# Fitting a nanobody to a heavy-metal-associated domain

A surface that mixes charged and nonpolar groups poses a double problem: a binder must cover the nonpolar parts while leaving the charges with water or suitable partners. The site considered here, on a bacterial heavy-metal-associated domain-containing protein, was such a surface, with basic, acidic and aromatic side chains spread over helices and an adjoining loop.

Target sequence: MKKINIEVGGMTCEHCVARVTKFVKNVKGVVDVNTSLKENKSYIEANDDVSVDSIKSAIEDAGYKPGKYEIK

Starting nanobody sequence: EVQLQESGGGLVQAGGSLRLSCAASGRTFSIRAMGWFRQAPGKEREFVAEIFVKSGITYYADSVKGRFTISRDNAKNTVYLQMNSLKPEDTAVYYCAAMDRSSPVYKYWGQGTQVTVSS

Co-folded model of the target and the binder:
């Protein structure tokens, strides 16, 4: 298990948060997602083999802009 | 750029079903998502359902969850709204909308189709 914290640009409302959350949860190997409008970030718990690029792609497909990230 | 045409509205008794269709034409390759909104007399337009083209991911308003289903025919650039267990509260003009890749905002709108649910 690893934790990925990633900036998400362009979220302006709770519907935006719901979209990002659902798209990121749909990535194979993602276990939990907590997306914060206030922080413009998504906090992700995922299997070790999940790539940050797959997370970024999910955020982009939802219509938002992935930014800086940390893996913990 | 993108034109949307709704069809399938009409009068139906409570408990009944209707299927709405929305055909997209024009620059359809740029569409990220399509959705349905509705507006009852004297009320603001409200979100009903959406489907994202690439992923097939859907999202529903709480008021219709479990009763309405959005789907898409990729070959025809057409989305459908299957409305089951209809209630008088579902009476509204239903609008099809599309979001292109330029922003996460619905930019293109159809002219609307009336759905009337009688008791």
């Amino acid at each position: 298990m690893k934790k990925i914290n990633i900036e998400v640009g362009g979220m302006t409302c709770e519907h935006c948060v719901a979209r990002v959350t659902k798209f990121v949860k749909n990535v194979k190997g993602v276990v939990d997602v907590n997306t914060s409008l206030k922080e413009n970030k998504s906090y992700i718990e995922a299997n070790d083999d999940v790539s940050v690029d797959s997370i970024k792609s999910a955020i982009e497909d939802a219509g938002y802009k992935p930014g800086k990230y940390e893996i913990k | 750029e993108v034109q949307l045409q709704e069809s399938g509205g009409g009068l139906v008794q409570a408990g009944g079903s209707l299927r709405l269709s929305c055909a997209a034409s024009g620059r359809t390759f740029s569409i990220r998502a399509m959705g349905w909104f509705r507006q009852a007399p004297g009320k603001e337009r409200e979100f009903v359902a959406e489907i994202f083209v690439k992923s097939g991911i859907t999202y529903y308003a709480d008021s219709v969850k479990g009763r309405f289903t959005i789907s898409r025919d990729n070959a025809k650039n057409t989305v459908y709204l299957q409305m089951n267990s209809l209630k008088p509260e579902d009476t509204a003009v239903y609008y099809c909308a599309a979001m292109d890749r330029s922003s996460p905002v619905y930019k293109y709108w159809g002219q609307g189709t009336q759905v009337t649910v009688s008791s």

Residues are numbered sequentially along each chain, without an antibody numbering scheme. All structures and changes in binding were computed, reflecting how a predictive model judged each variant's interface, and none was measured.

At the start, the binder's second complementarity-determining region (CDR2) supplied most of the contacts, reaching from target His15 to Asn26 and across to Asp61 and Ala62. CDR1, CDR3 and framework Phe47 supplied the rest. Each trial made one substitution in the parent sequence, meaning the best design up to that point.

## Around the target's acidic residues

With Ser55Glu included, the binder was predicted to outbind the starting sequence. Ser55, in CDR2, had only grazed target Phe23, whereas the longer glutamate packed against the ring, although it brought a like charge near target Asp61. Binder Lys54 lost its salt bridge to Asp61, and binder Phe52 lost contact with Ala62. Meanwhile, binder Arg32 exchanged packing on Gly63 for hydrogen bonds to the backbone of target Glu60 and Asp61. The new contacts apparently outweighed the costs, and Glu55 entered the parent sequence.

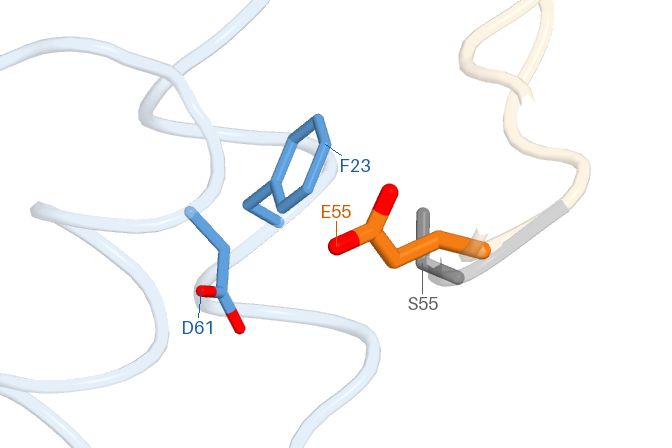
Ser55Glu beside target Phe23 and Asp61, with the old side chain in gray, the new one in orange and target residues in blue. In every panel, a dashed line is a polar contact in that particular model; the text goes by what most predictions agree on, which may be fewer bonds.

One would expect the next variant, Arg32Lys in CDR1, to bind far more weakly than its parent. Lysine preserved the positive charge and the hydrogen bond to the target's Asp61 backbone, but lost the bond to Glu60. Arginine's broad guanidinium group may have fitted this stretch better than a compact amine, though the missing bond alone need not explain so large a decline. Arg32 was retained.

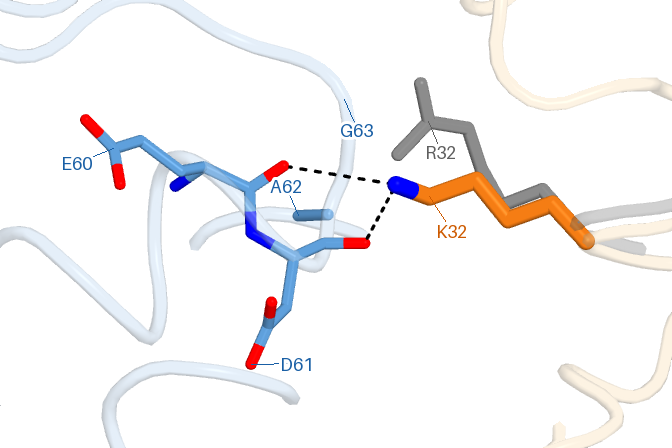
Arg32Lys near target Glu60, Asp61, Ala62 and Gly63.

## Position 59 and the basic helix

For Tyr59Asn, in CDR2, predicted affinity was compromised. The tyrosine had lain against target His15 and Ala18, while asparagine only brushed Ala18, Arg19 and Lys22. A small amide was probably a poor replacement for the broad face of a ring.

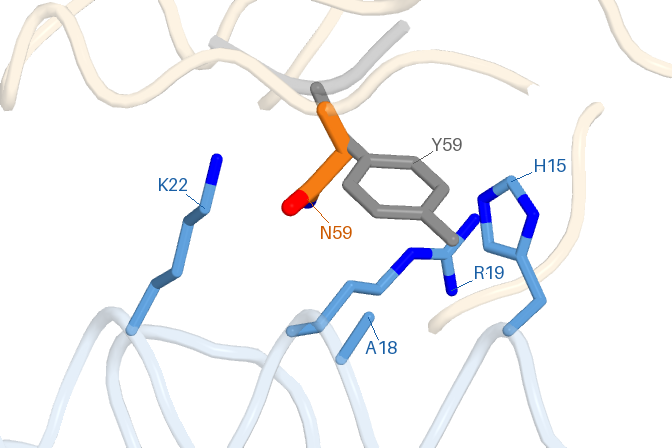
Tyr59Asn with target His15, Ala18, Arg19 and Lys22.

Carrying Tyr59Ser, the binder was predicted to fall far short of the parent sequence. Serine formed a hydrogen bond to target Lys22 but gave up the packing on His15 and Ala18, and binder Arg32 lost its bonds to the target backbone. An exposed hydrogen bond, which must compete with water, seemed to offer little compensation.

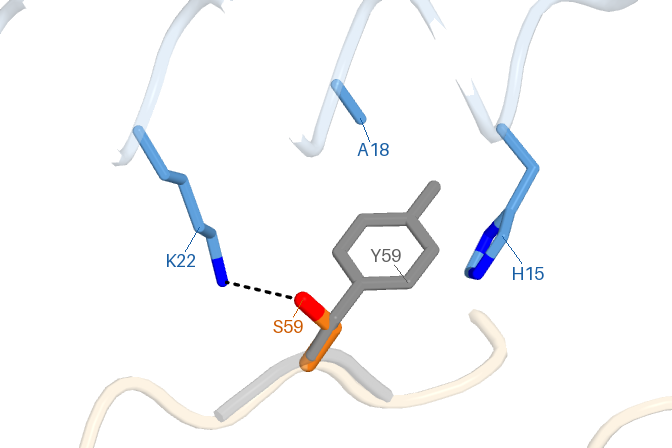
Tyr59Ser with target His15, Ala18 and Lys22.

Tyr59Gly would be expected to bind more weakly than the parent. Removing the side chain left only a faint contact with target Lys22, again suggesting that the ring's packing mattered. The decline was smaller than with serine, so side-chain size alone did not order these results.

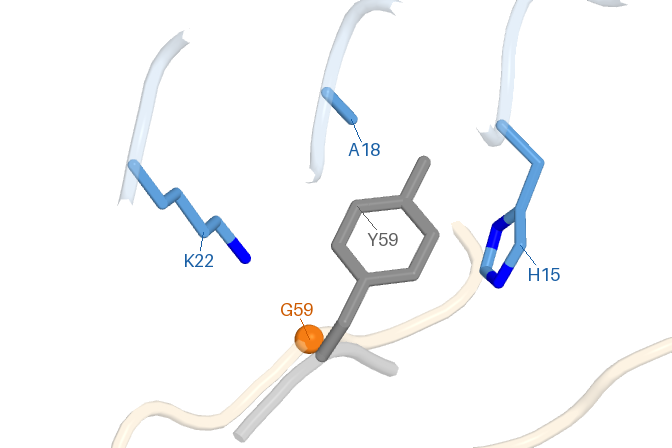
Tyr59Gly with target His15, Ala18 and Lys22.

Predicted affinity was severely compromised by Tyr59Arg. No reliable binding arrangement emerged, so new contacts could not be assigned. Replacing the ring with a positive charge near target Arg19 and Lys22 plausibly added repulsion to the loss of packing.

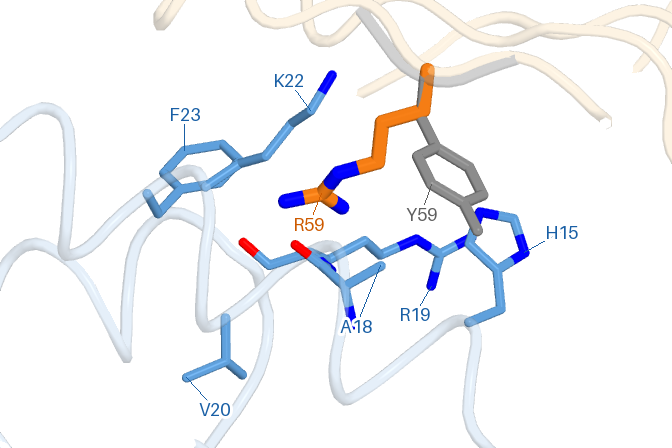
Tyr59Arg laid onto the parent's pose, near target His15, Ala18, Arg19 and Lys22.

With the opposite charge, Tyr59Asp, the binder was predicted to underperform its parent. Aspartate formed a salt bridge with target Lys22 but did not cover His15 and Ala18. Binder Arg32 also lost its bonds to the target backbone, and binder Pro104 lost packing on target Gly63. Complementary charge was evidently not enough, and the parent sequence kept Tyr59.

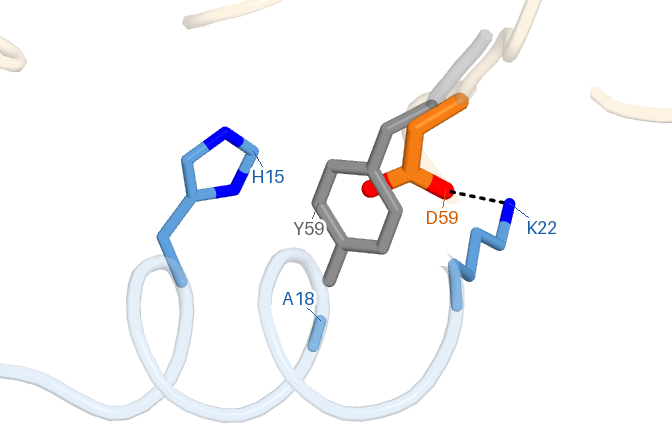
Tyr59Asp with target His15, Ala18 and Lys22.

## The periphery of the interface

One would expect Tyr106Lys, in CDR3, to bind much more weakly than the parent sequence. The tyrosine had made only glancing contact with target Arg19, yet the lysine variant yielded no trustworthy complex. Repulsion from Arg19 or a loss of support for the binder's loop may have been responsible.

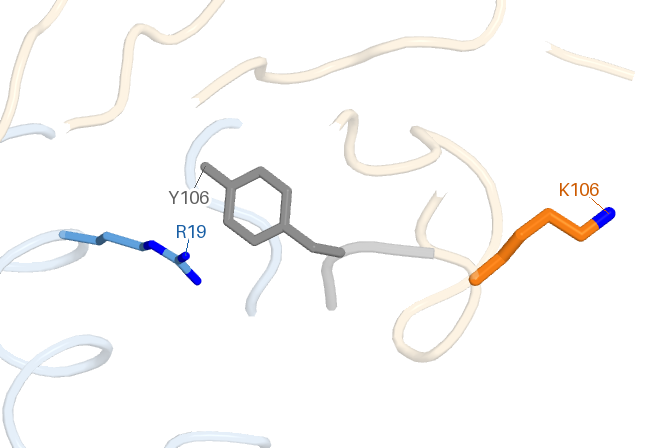
Tyr106Lys laid onto the parent's pose, beside target Arg19.

Predicted affinity was essentially unaltered by Phe29Ser, in CDR1. Neither side chain made steady contact with the target, which probably accounted for the tolerance. Binder Arg32 lost its bond to the Glu60 backbone without evident cost, suggesting that this bond was not the whole reason for preferring arginine there. The substitution was not adopted.

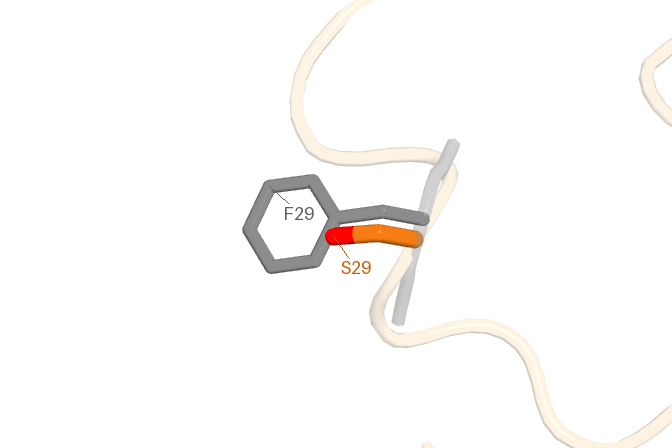
Phe29Ser, with no target residue close enough to be drawn.

With Thr58Ile in CDR2, the binder was predicted to trail its parent. This position hydrogen-bonded to target Lys22 through its own backbone, and isoleucine preserved that bond. Binder Arg32 lost its bond to Glu60, but the same loss had been tolerated in the preceding trial, so the contacts did not explain the decline. Thr58 stayed.

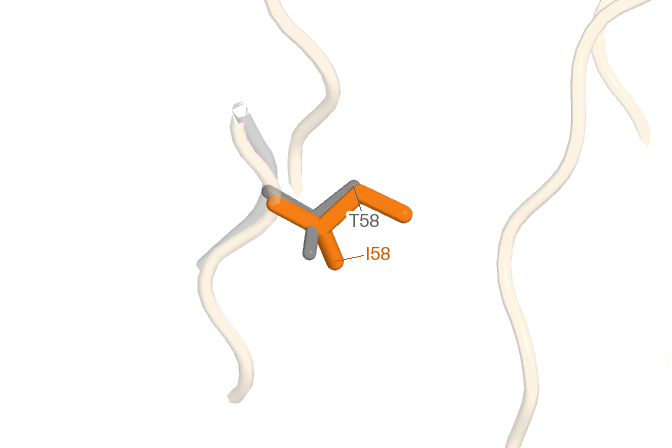
Thr58Ile, shown without target residues because none lies close enough.

## The aromatic side chains

The Phe52Tyr variant would be expected to bind far more tightly than its parent. In CDR2, Phe52 had packed against target Arg19 and Phe23. Tyrosine kept those contacts, added packing on Ala62 and formed a hydrogen bond to the Ala62 backbone. The added hydroxyl appeared to find a polar partner at no cost to the ring's fit. Tyr52 joined Glu55 in the parent sequence.

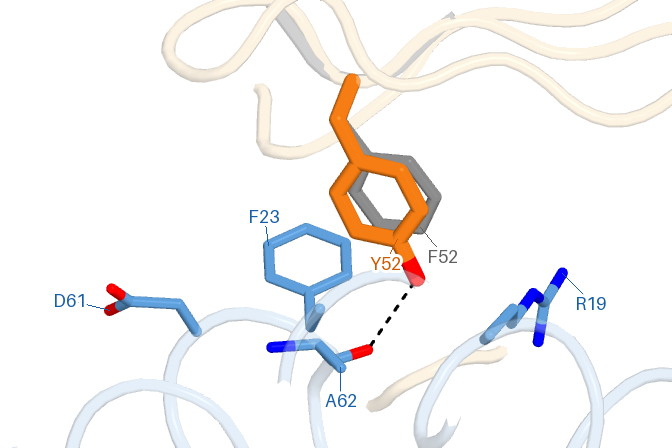
Phe52Tyr among target Arg19, Phe23, Asp61 and Ala62.

Predicted affinity was improved by Tyr59Phe. The ring still packed on target His15 and Ala18, and now also lay against Arg19 and Lys22, whose long side chains offer hydrocarbon surface as well as charge. The hydroxyl had made no evident bond to the target, and removing it may have let the ring settle more fully against the helix. Phe59 was carried forward.

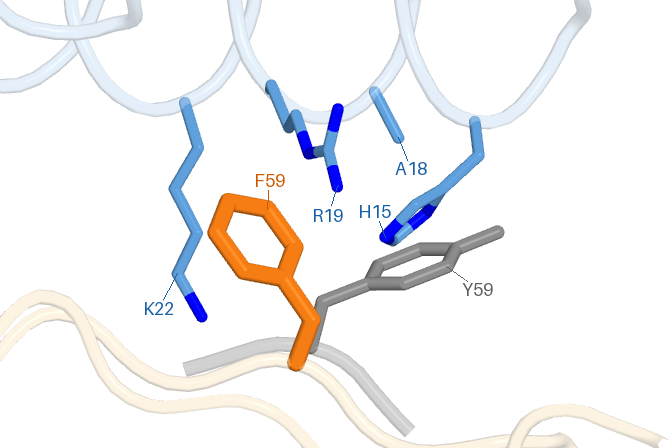
Tyr59Phe against target His15, Ala18, Arg19 and Lys22.

Given Phe59Glu, the binder was predicted to underperform this new parent. Glutamate packed on target Ala18 and formed a salt bridge with Lys22, but lost the packing on His15 and Arg19. As with aspartate, an ion pair seemed to be worth less here than aromatic coverage.

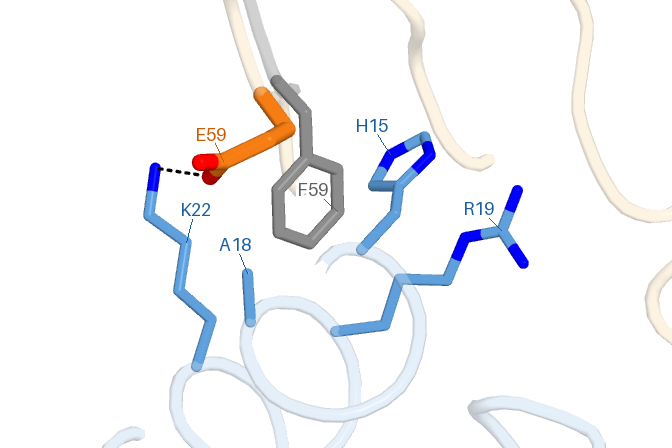
Phe59Glu with target His15, Ala18, Arg19 and Lys22.

One would expect Tyr106Leu to bind more weakly than the parent sequence. Leucine, like tyrosine, just reached target Arg19, but nearby binder Pro104 lost its packing on target Gly63. Since an uncharged replacement also fared poorly, the tyrosine may have helped to position CDR3. It was retained.

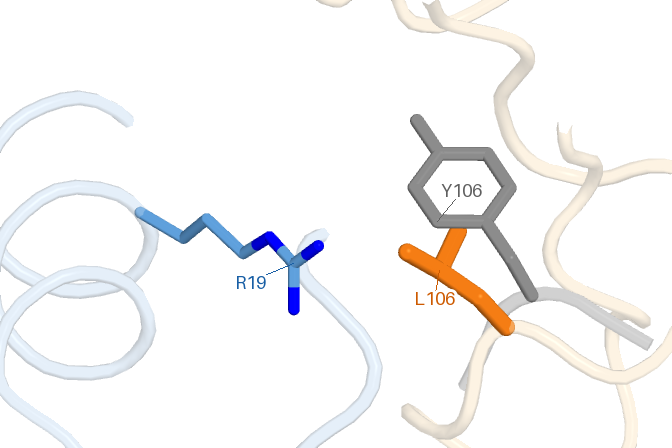
Tyr106Leu beside target Arg19.

## CDR2 along target residues 15 to 23

Ile57Val left predicted affinity about the same. Both branched, nonpolar side chains packed on target Lys22 and Phe23, so the extra carbon of isoleucine seemed to contribute little. With no gain from valine, the parent sequence kept Ile57.

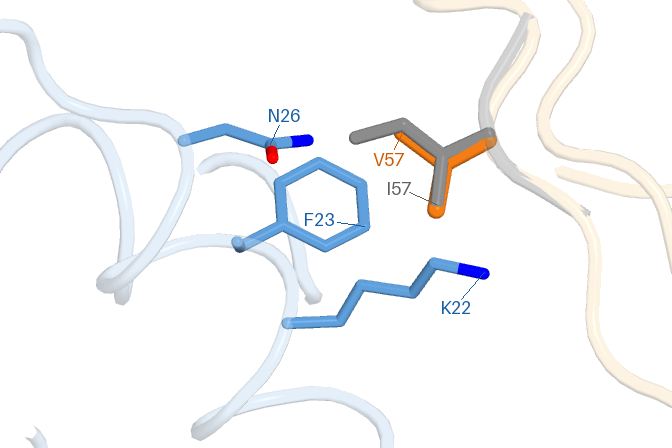
Ile57Val near target Lys22, Phe23 and Asn26.

With Glu50Lys, the binder was predicted to perform far below its parent. The glutamate had formed a hydrogen bond to target His15 and a salt bridge with Arg19, whereas the lysine variant could not be placed with confidence. Reversing the charge presumably turned attraction to Arg19 into repulsion.

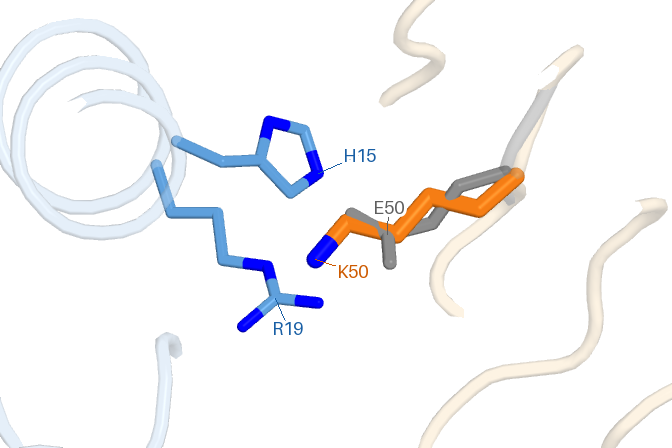
Glu50Lys laid onto the parent's pose, near target His15 and Arg19.

Tyr52Arg would be expected to bind far more weakly than the parent sequence. It removed the side chain that packed on target Arg19, Phe23 and Ala62 and bonded to the Ala62 backbone, and no dependable complex was obtained. A flexible cation beside Arg19 was probably unsuited to a space that had accepted either aromatic ring. Tyr52 remained.

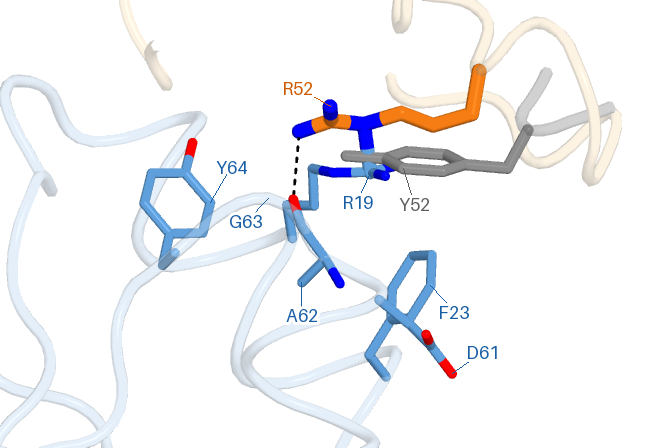
Tyr52Arg near target Arg19, Phe23, Ala62 and Tyr64.

## What the target asks of a binder

The best design was Phe52Tyr/Ser55Glu/Tyr59Phe. It was predicted to bind far better than the starting nanobody, and its interface was modelled with confidence.

Final sequence: EVQLQESGGGLVQAGGSLRLSCAASGRTFSIRAMGWFRQAPGKEREFVAEIYVKEGITFYADSVKGRFTISRDNAKNTVYLQMNSLKPEDTAVYYCAAMDRSSPVYKYWGQGTQVTVSS

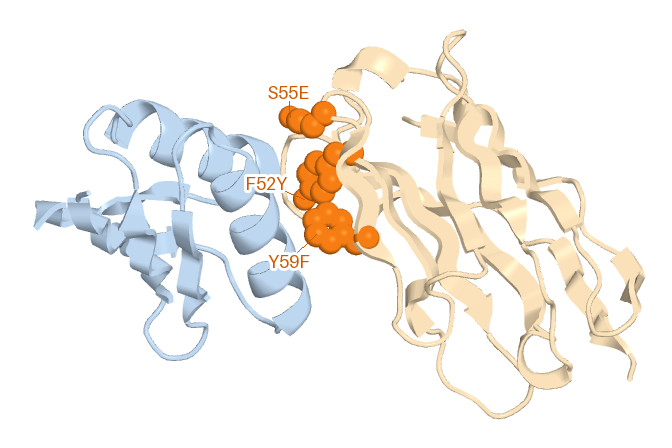
The final complex, with the target in pale blue, the binder in pale orange and the side chains of Phe52Tyr/Ser55Glu/Tyr59Phe as orange spheres.

The predictions favored aromatic rings at binder positions 52 and 59. Tyrosine suited 52, where it covered target Arg19 and Phe23 and bonded to the Ala62 backbone, while phenylalanine suited 59, against His15, Ala18, Arg19 and Lys22. They also favored glutamate at 50 to pair with target Arg19 and His15, arginine at 32 to engage the backbone of Glu60 and Asp61, and glutamate over serine at 55, beside Phe23. Either isoleucine or valine served at 57. Binder Thr58 and Tyr106 were best left in place, while Phe47 and Pro104 made contacts but were never varied.

The predictions most consistently disfavored new positive charge near target Arg19, whether at binder position 50, 52, 59 or 106. They also argued against trading the ring at 59 for a small or polar side chain, even one that gained a hydrogen bond or salt bridge.